User: The target is a YbjN domain-containing protein from Streptomyces.

Target sequence: MPGSDLPSPDGLALSGQWQRLVSTWVARRDLPLEADAGSVSVRFDHPEARRKITLAFTTARKELLLVLITDDRYLTENQIALAAAAANAWNVERLAPMLSVCNLGGAGPAYLSGIRTLPLACALSRPAFHAMADRWLEEARELFTWCHREFRL

Starting minibinder: GDEDDERVRRQQREFTKALIRMAKLLQREGPPSERENVFLNTPQARRDYLIRRGEKSKNPKLRAMAKALRDGDYDAIEELNEEMAREEAARS

Predicted structure:
């Protein structure tokens, strides 16, 4: 029955629950939410710059929950080398979230993006997922504060 | 062993410092004349991009650093890092 030591195969696997878990978490934090068919985004204030940070939740390869972390702005062409160096430095020192420079080779301007992943087969209670999402939010704040302080990015 | 681990960590720190210093000086040179079509999501891609940018710089120190980084010449990297640090400290 519910509440036993055994995990419920229905209740906690992210593959069937992640959108609901994210939406409930966002509601608890009273943050603006955007959702579409496969993606849920939440936006909050950068601690030191006049811009927003976005966590975008989506899936990859039907196997992973992706958390994509951006700071609501594009890099100028003159900033690309510095962004590449910042991403390298962050990843060497901090391990996670992984920082990348995105869109340099594609259409549109480049931007910094942090990445976190979690297996969709992972079984988590609602409080455990919310605690983890709280940590991701704090990691996003730390990441972009560091970029701003150390590199003026 | 432990001595090899310490040496590798020092080399990684010096390599990282060099990339940061080179990137800051490249920013002062202004944007590149042509946009490269690269995906900078791996450590190798980011390092390669910075080295290529340094190799094309009009600043001979950036060209020297890019060569040292490309060659894995850690003595040269350390020397250049120290030299650039002294120059930064001398500026007011």

Expert: All structures and binding outcomes here are predictions, untested by experiment.

User: What does Y49V do to the binder?

Expert: It is expected to reduce affinity sharply. Y49, on the binder's second helix, rests against the target's I80 and A81. With valine, no reliable complex is predicted, perhaps because the short side chain cannot reach that patch.

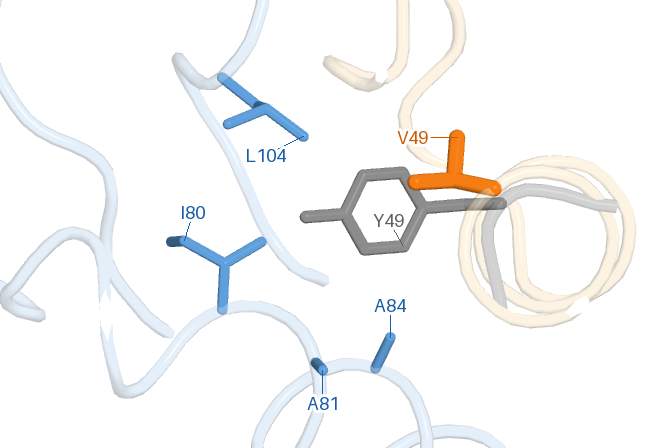
Y49V overlaid on the parent's pose, with the old side chain gray, the new one orange, and target residues I80, A81, A84 and L104 blue. Here and below, any dashes link polar atoms that lie close in one sampled model; the text goes by what most predictions agree on, which may be fewer bonds.

User: What about P43N?

Expert: Predicted affinity rises greatly, and this design becomes the parent. Proline makes no lasting target contact, whereas asparagine hydrogen-bonds to the target's N91 and N88, including the N88 backbone. Nearby, binder R46 gains hydrogen bonds to target S100 and the L99 backbone, and binder R47 gains one to N88. This polar network probably accounts for the gain.

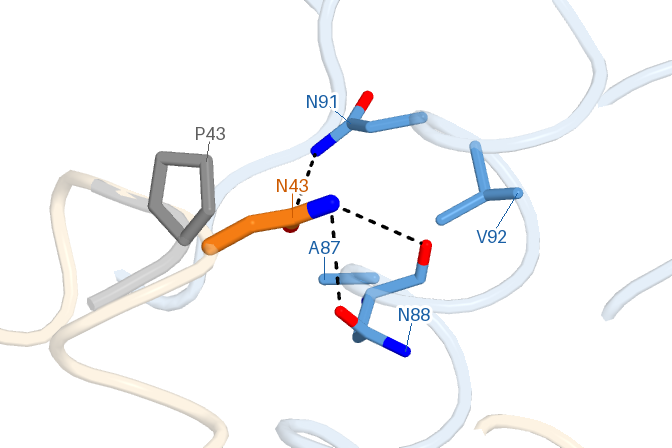
P43N beside target residues A87, N88, N91 and V92.

User: How does E36F fare?

Expert: It ranks lower than the parent. The loop glutamate only grazes the target's L104 and G105, and phenylalanine finds no steady partner, likely leaving a hydrophobic ring exposed. Neighbouring binder R35 also stops packing against target E77.

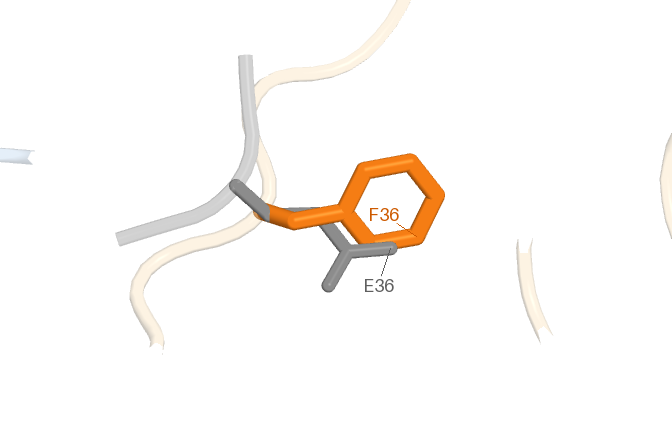
E36F, with no target residue near enough to draw.

User: And A23G?

Expert: Predicted affinity is about the same, so the parent stays. A23, on the binder's first helix, nestles against target A81 and L82, which glycine merely brushes. The methyl group seems dispensable.

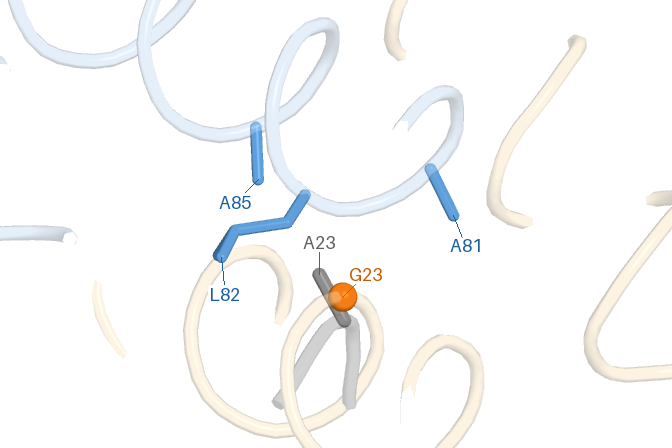
A23G with target residues A81, L82 and A85.

User: What happens with Y49I?

Expert: The design is predicted to bind far more weakly. Tyrosine's packing against target I80 and A81 gives way to no dependable binding mode. Isoleucine and valine are both hydrophobic, so the ring's reach or flat shape may be what matters.

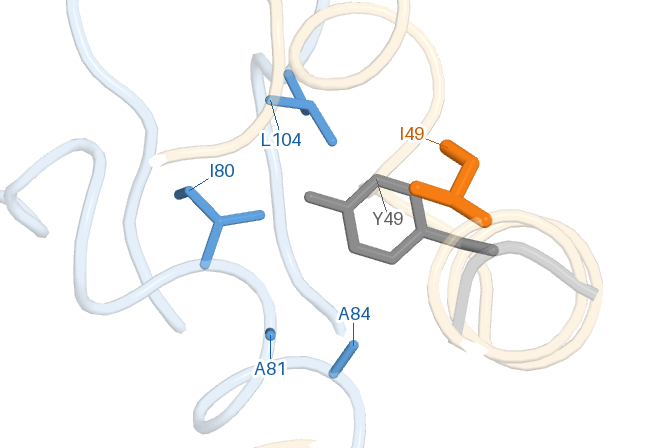
Y49I overlaid on the parent's pose, near target I80, A81, A84 and L104.

User: Does P31E change anything?

Expert: Predicted affinity falls. The loop proline touches target E77 and N78, but glutamate keeps only E77, and binder Q27 loses its backbone hydrogen bond to N78. Adjacent negative charges or a looser loop could be responsible.

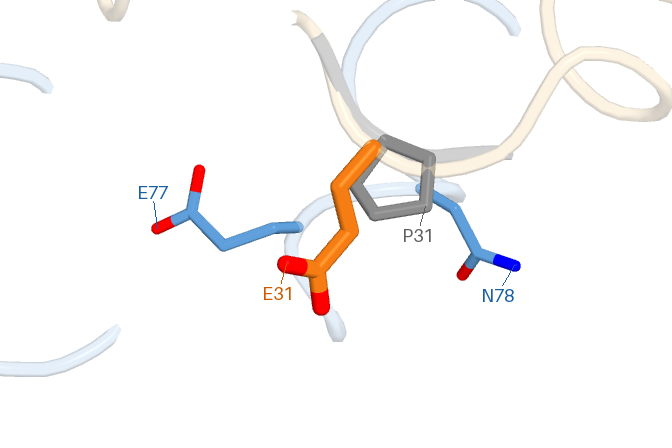
P31E next to target E77 and N78.

User: What does L50H do?

Expert: It is expected to reduce affinity severely. Binder L50 covers the target's A81, A84 and A85, and the histidine design cannot be placed with confidence. A polar ring probably suits this surface of methyl groups poorly.

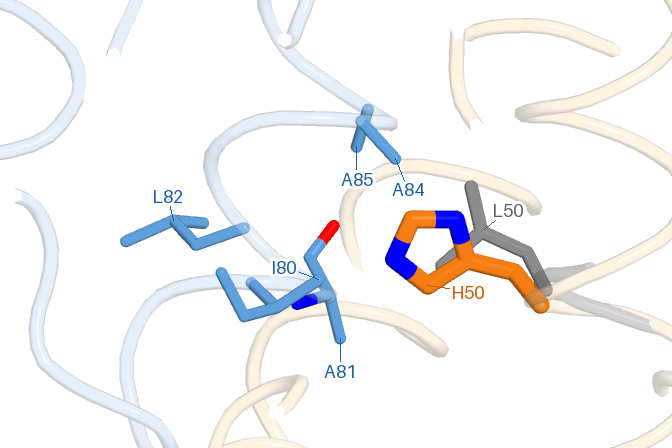
L50H superimposed on the parent's pose, with target residues including A81, A84 and A85.

User: And L19M?

Expert: This design is predicted to bind worse. Leucine, on the first helix, skims target A85 and N88. Methionine packs against N88, as binder R46 now does too, so the contacts do not explain the decline.

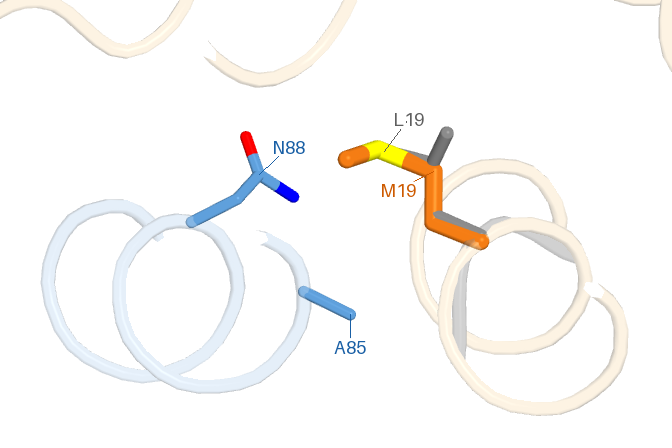
L19M beside target A85 and N88.

User: How about L50K?

Expert: Predicted affinity falls steeply. Where leucine lies across target A81, A84 and A85, lysine yields no credible complex. Burying a charge there is probably costly, and together with histidine this suggests the site needs a nonpolar side chain.

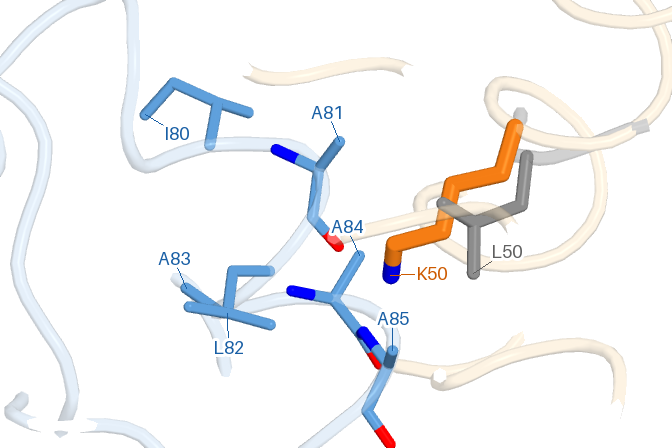
L50K overlaid on the parent's pose, along target residues I80 to A85.

User: What comes of A23V?

Expert: It ranks far lower. Alanine fits against target A81 and L82, while valine leaves the binder's placement uncertain. Since glycine is tolerated, the likely problem is too little room for a branched side chain.

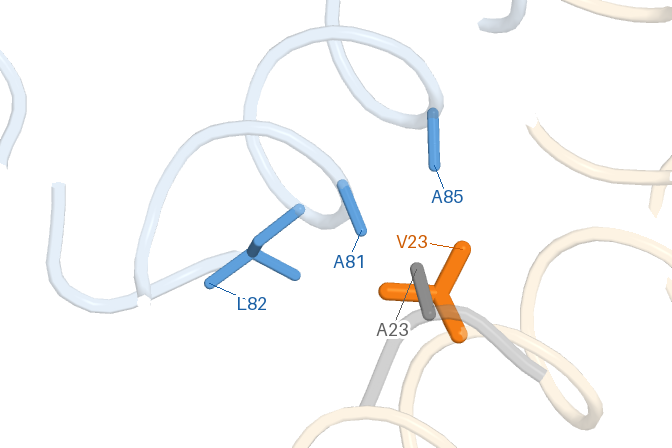
A23V with target A81, L82 and A85.

User: And R13S?

Expert: The ranking is essentially unchanged, and the parent is kept. Arginine, on the first helix, scarcely reaches target E93, and serine has no regular contact. The opposite charges apparently contribute little.

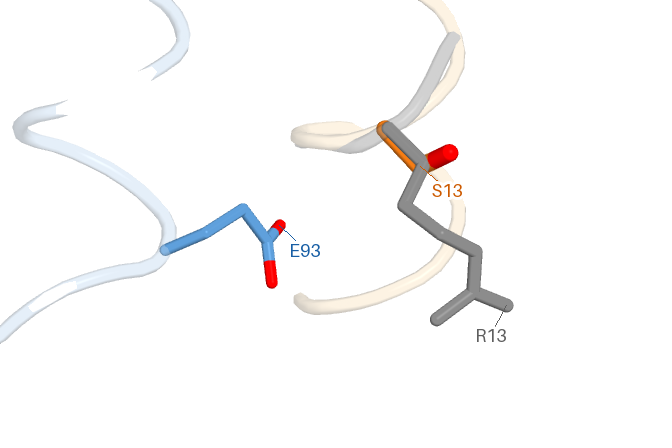
R13S near target E93.

User: What does E36Y do?

Expert: The design is predicted to bind more weakly. Glutamate lightly touches target L104 and G105, and tyrosine only grazes L104. As with phenylalanine, an aromatic ring seems to gain too little packing to justify replacing a well-solvated charge.

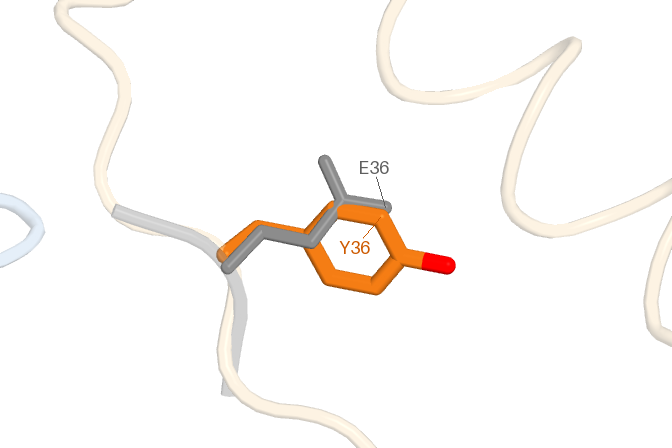
E36Y, with no target residue in drawing range.

User: What about L25E?

Expert: It is expected to enhance affinity, and it joins P43N in the parent. Neither side chain at this first-helix position makes steady contact with the target, though binder Q12 regains a contact with target V92 that P43N removes. Glutamate may suit the binder's surface better, but the contacts give no clear cause.

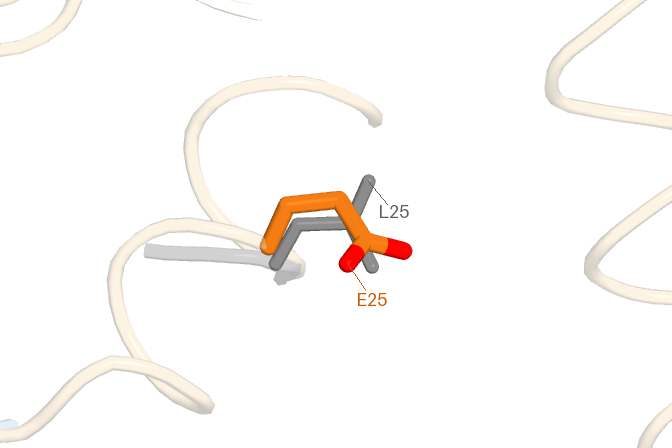
L25E, with no target residue close enough to show.

User: How does R46D fare?

Expert: It is predicted to bind much worse. Arginine, on the second helix, lies against target A87 and hydrogen-bonds to S100 and the L99 backbone. Aspartate instead meets target A84, S100 and V101, bonding to the V101 backbone, while binder L40 loses its packing on V101 and L104. That loss, or a negative charge beside nonpolar residues, may outweigh the new contacts.

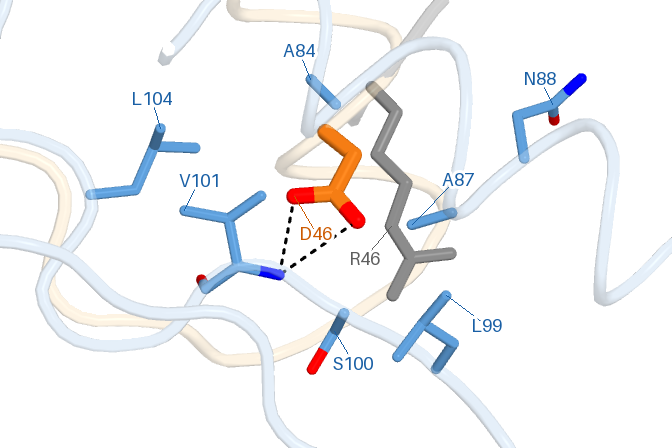
R46D among target residues including A84, A87, L99, S100 and V101.

User: And R46L?

Expert: This design is predicted to bind more tightly and becomes the parent. Leucine gives up arginine's hydrogen bonds and packs against target A84, A87 and N88. Binder L40 gains a backbone-to-backbone hydrogen bond with target V101, and binder Y49 reaches target L104. The nonpolar fit appears to compensate even for binder N43 losing its bonds to target N88, and binder R35 its bond to the target's G108 backbone.

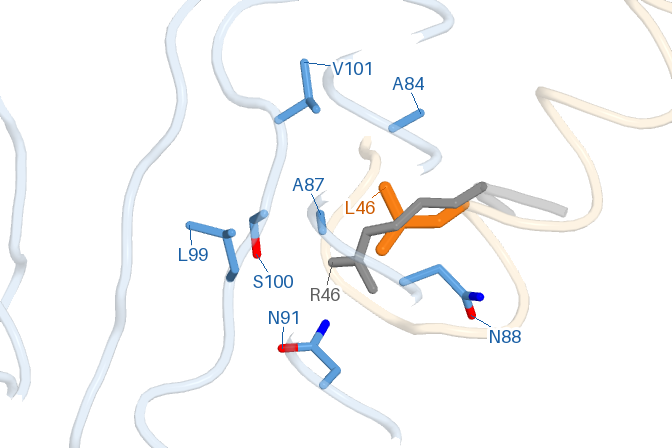
R46L among target residues including A84, A87, N88 and V101.

User: Does G1S matter?

Expert: Predicted affinity holds level, so the mutation is not carried forward. Neither glycine nor serine at the binder's N-terminus engages the target consistently.

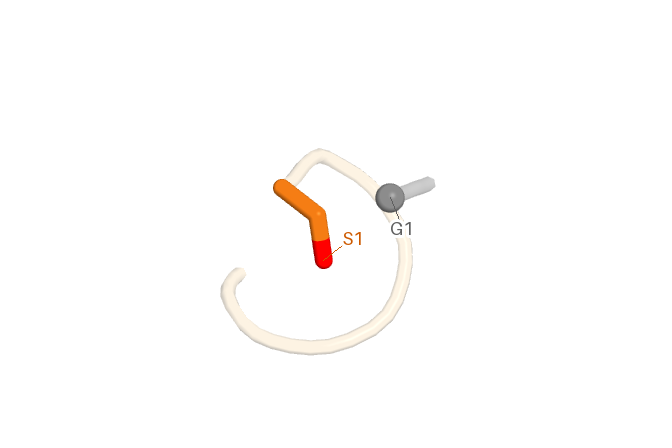
G1S, with no target residue near enough to appear.

User: What happens with R35K?

Expert: Predicted affinity falls a long way. Lysine retains this loop position's salt bridge to target E77 and also packs against it, but the binder shifts. Its L26, P31 and N37 lose their contacts with target A81, E77 and G105 respectively, while new contacts form elsewhere. Charge alone seems insufficient, and arginine's broad guanidinium group may help hold the orientation.

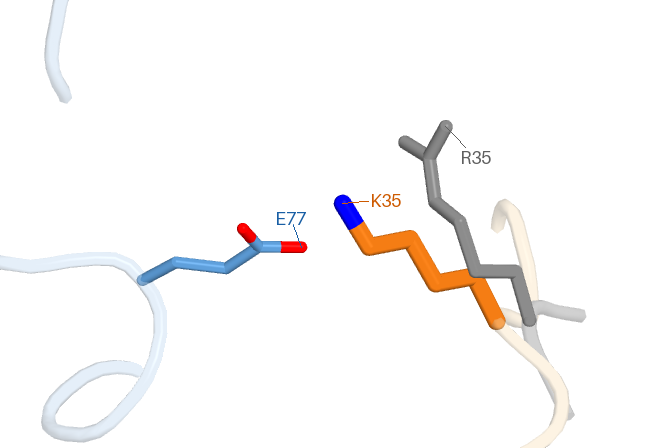
R35K beside target E77, with the parent binder overlaid on the new pose.

User: Which design ranks highest overall?

Expert: The one carrying P43N, L25E and R46L. It is predicted to bind far better than the starting binder, with a confidently modelled interface.

Its sequence: GDEDDERVRRQQREFTKALIRMAKELQREGPPSERENVFLNTNQALRDYLIRRGEKSKNPKLRAMAKALRDGDYDAIEELNEEMAREEAARS

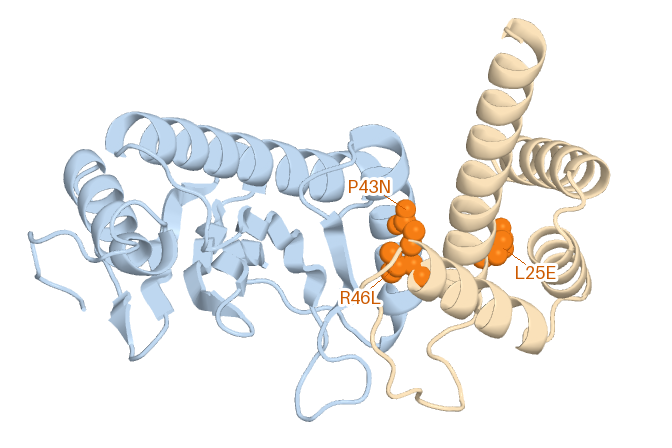
The final complex, with the target pale blue, the binder pale orange, and the side chains from L25E, P43N and R46L as orange spheres.

User: What does this target want from a binder?

Expert: The predictions favor closely fitted nonpolar side chains over the target's alanine-rich helix: binder L50 on A81, A84 and A85, binder L46 on A84, A87 and N88, and binder Y49 on I80 and the nearby loop residue L104. Binder position 23 should stay as small as alanine or glycine.

Around that core, they favor binder N43 hydrogen-bonding to target N91 and binder R35 pairing with target E77. Binder L40 and R47 also engage target V101 and N88 respectively, though no mutation tests them. Within the binder, glutamate is preferred at 25 and 36, proline at 31 and leucine at 19.

They disfavor histidine or lysine at binder position 50, valine or isoleucine at 49, valine at 23, aspartate at 46, aromatic rings at 36 and lysine at 35.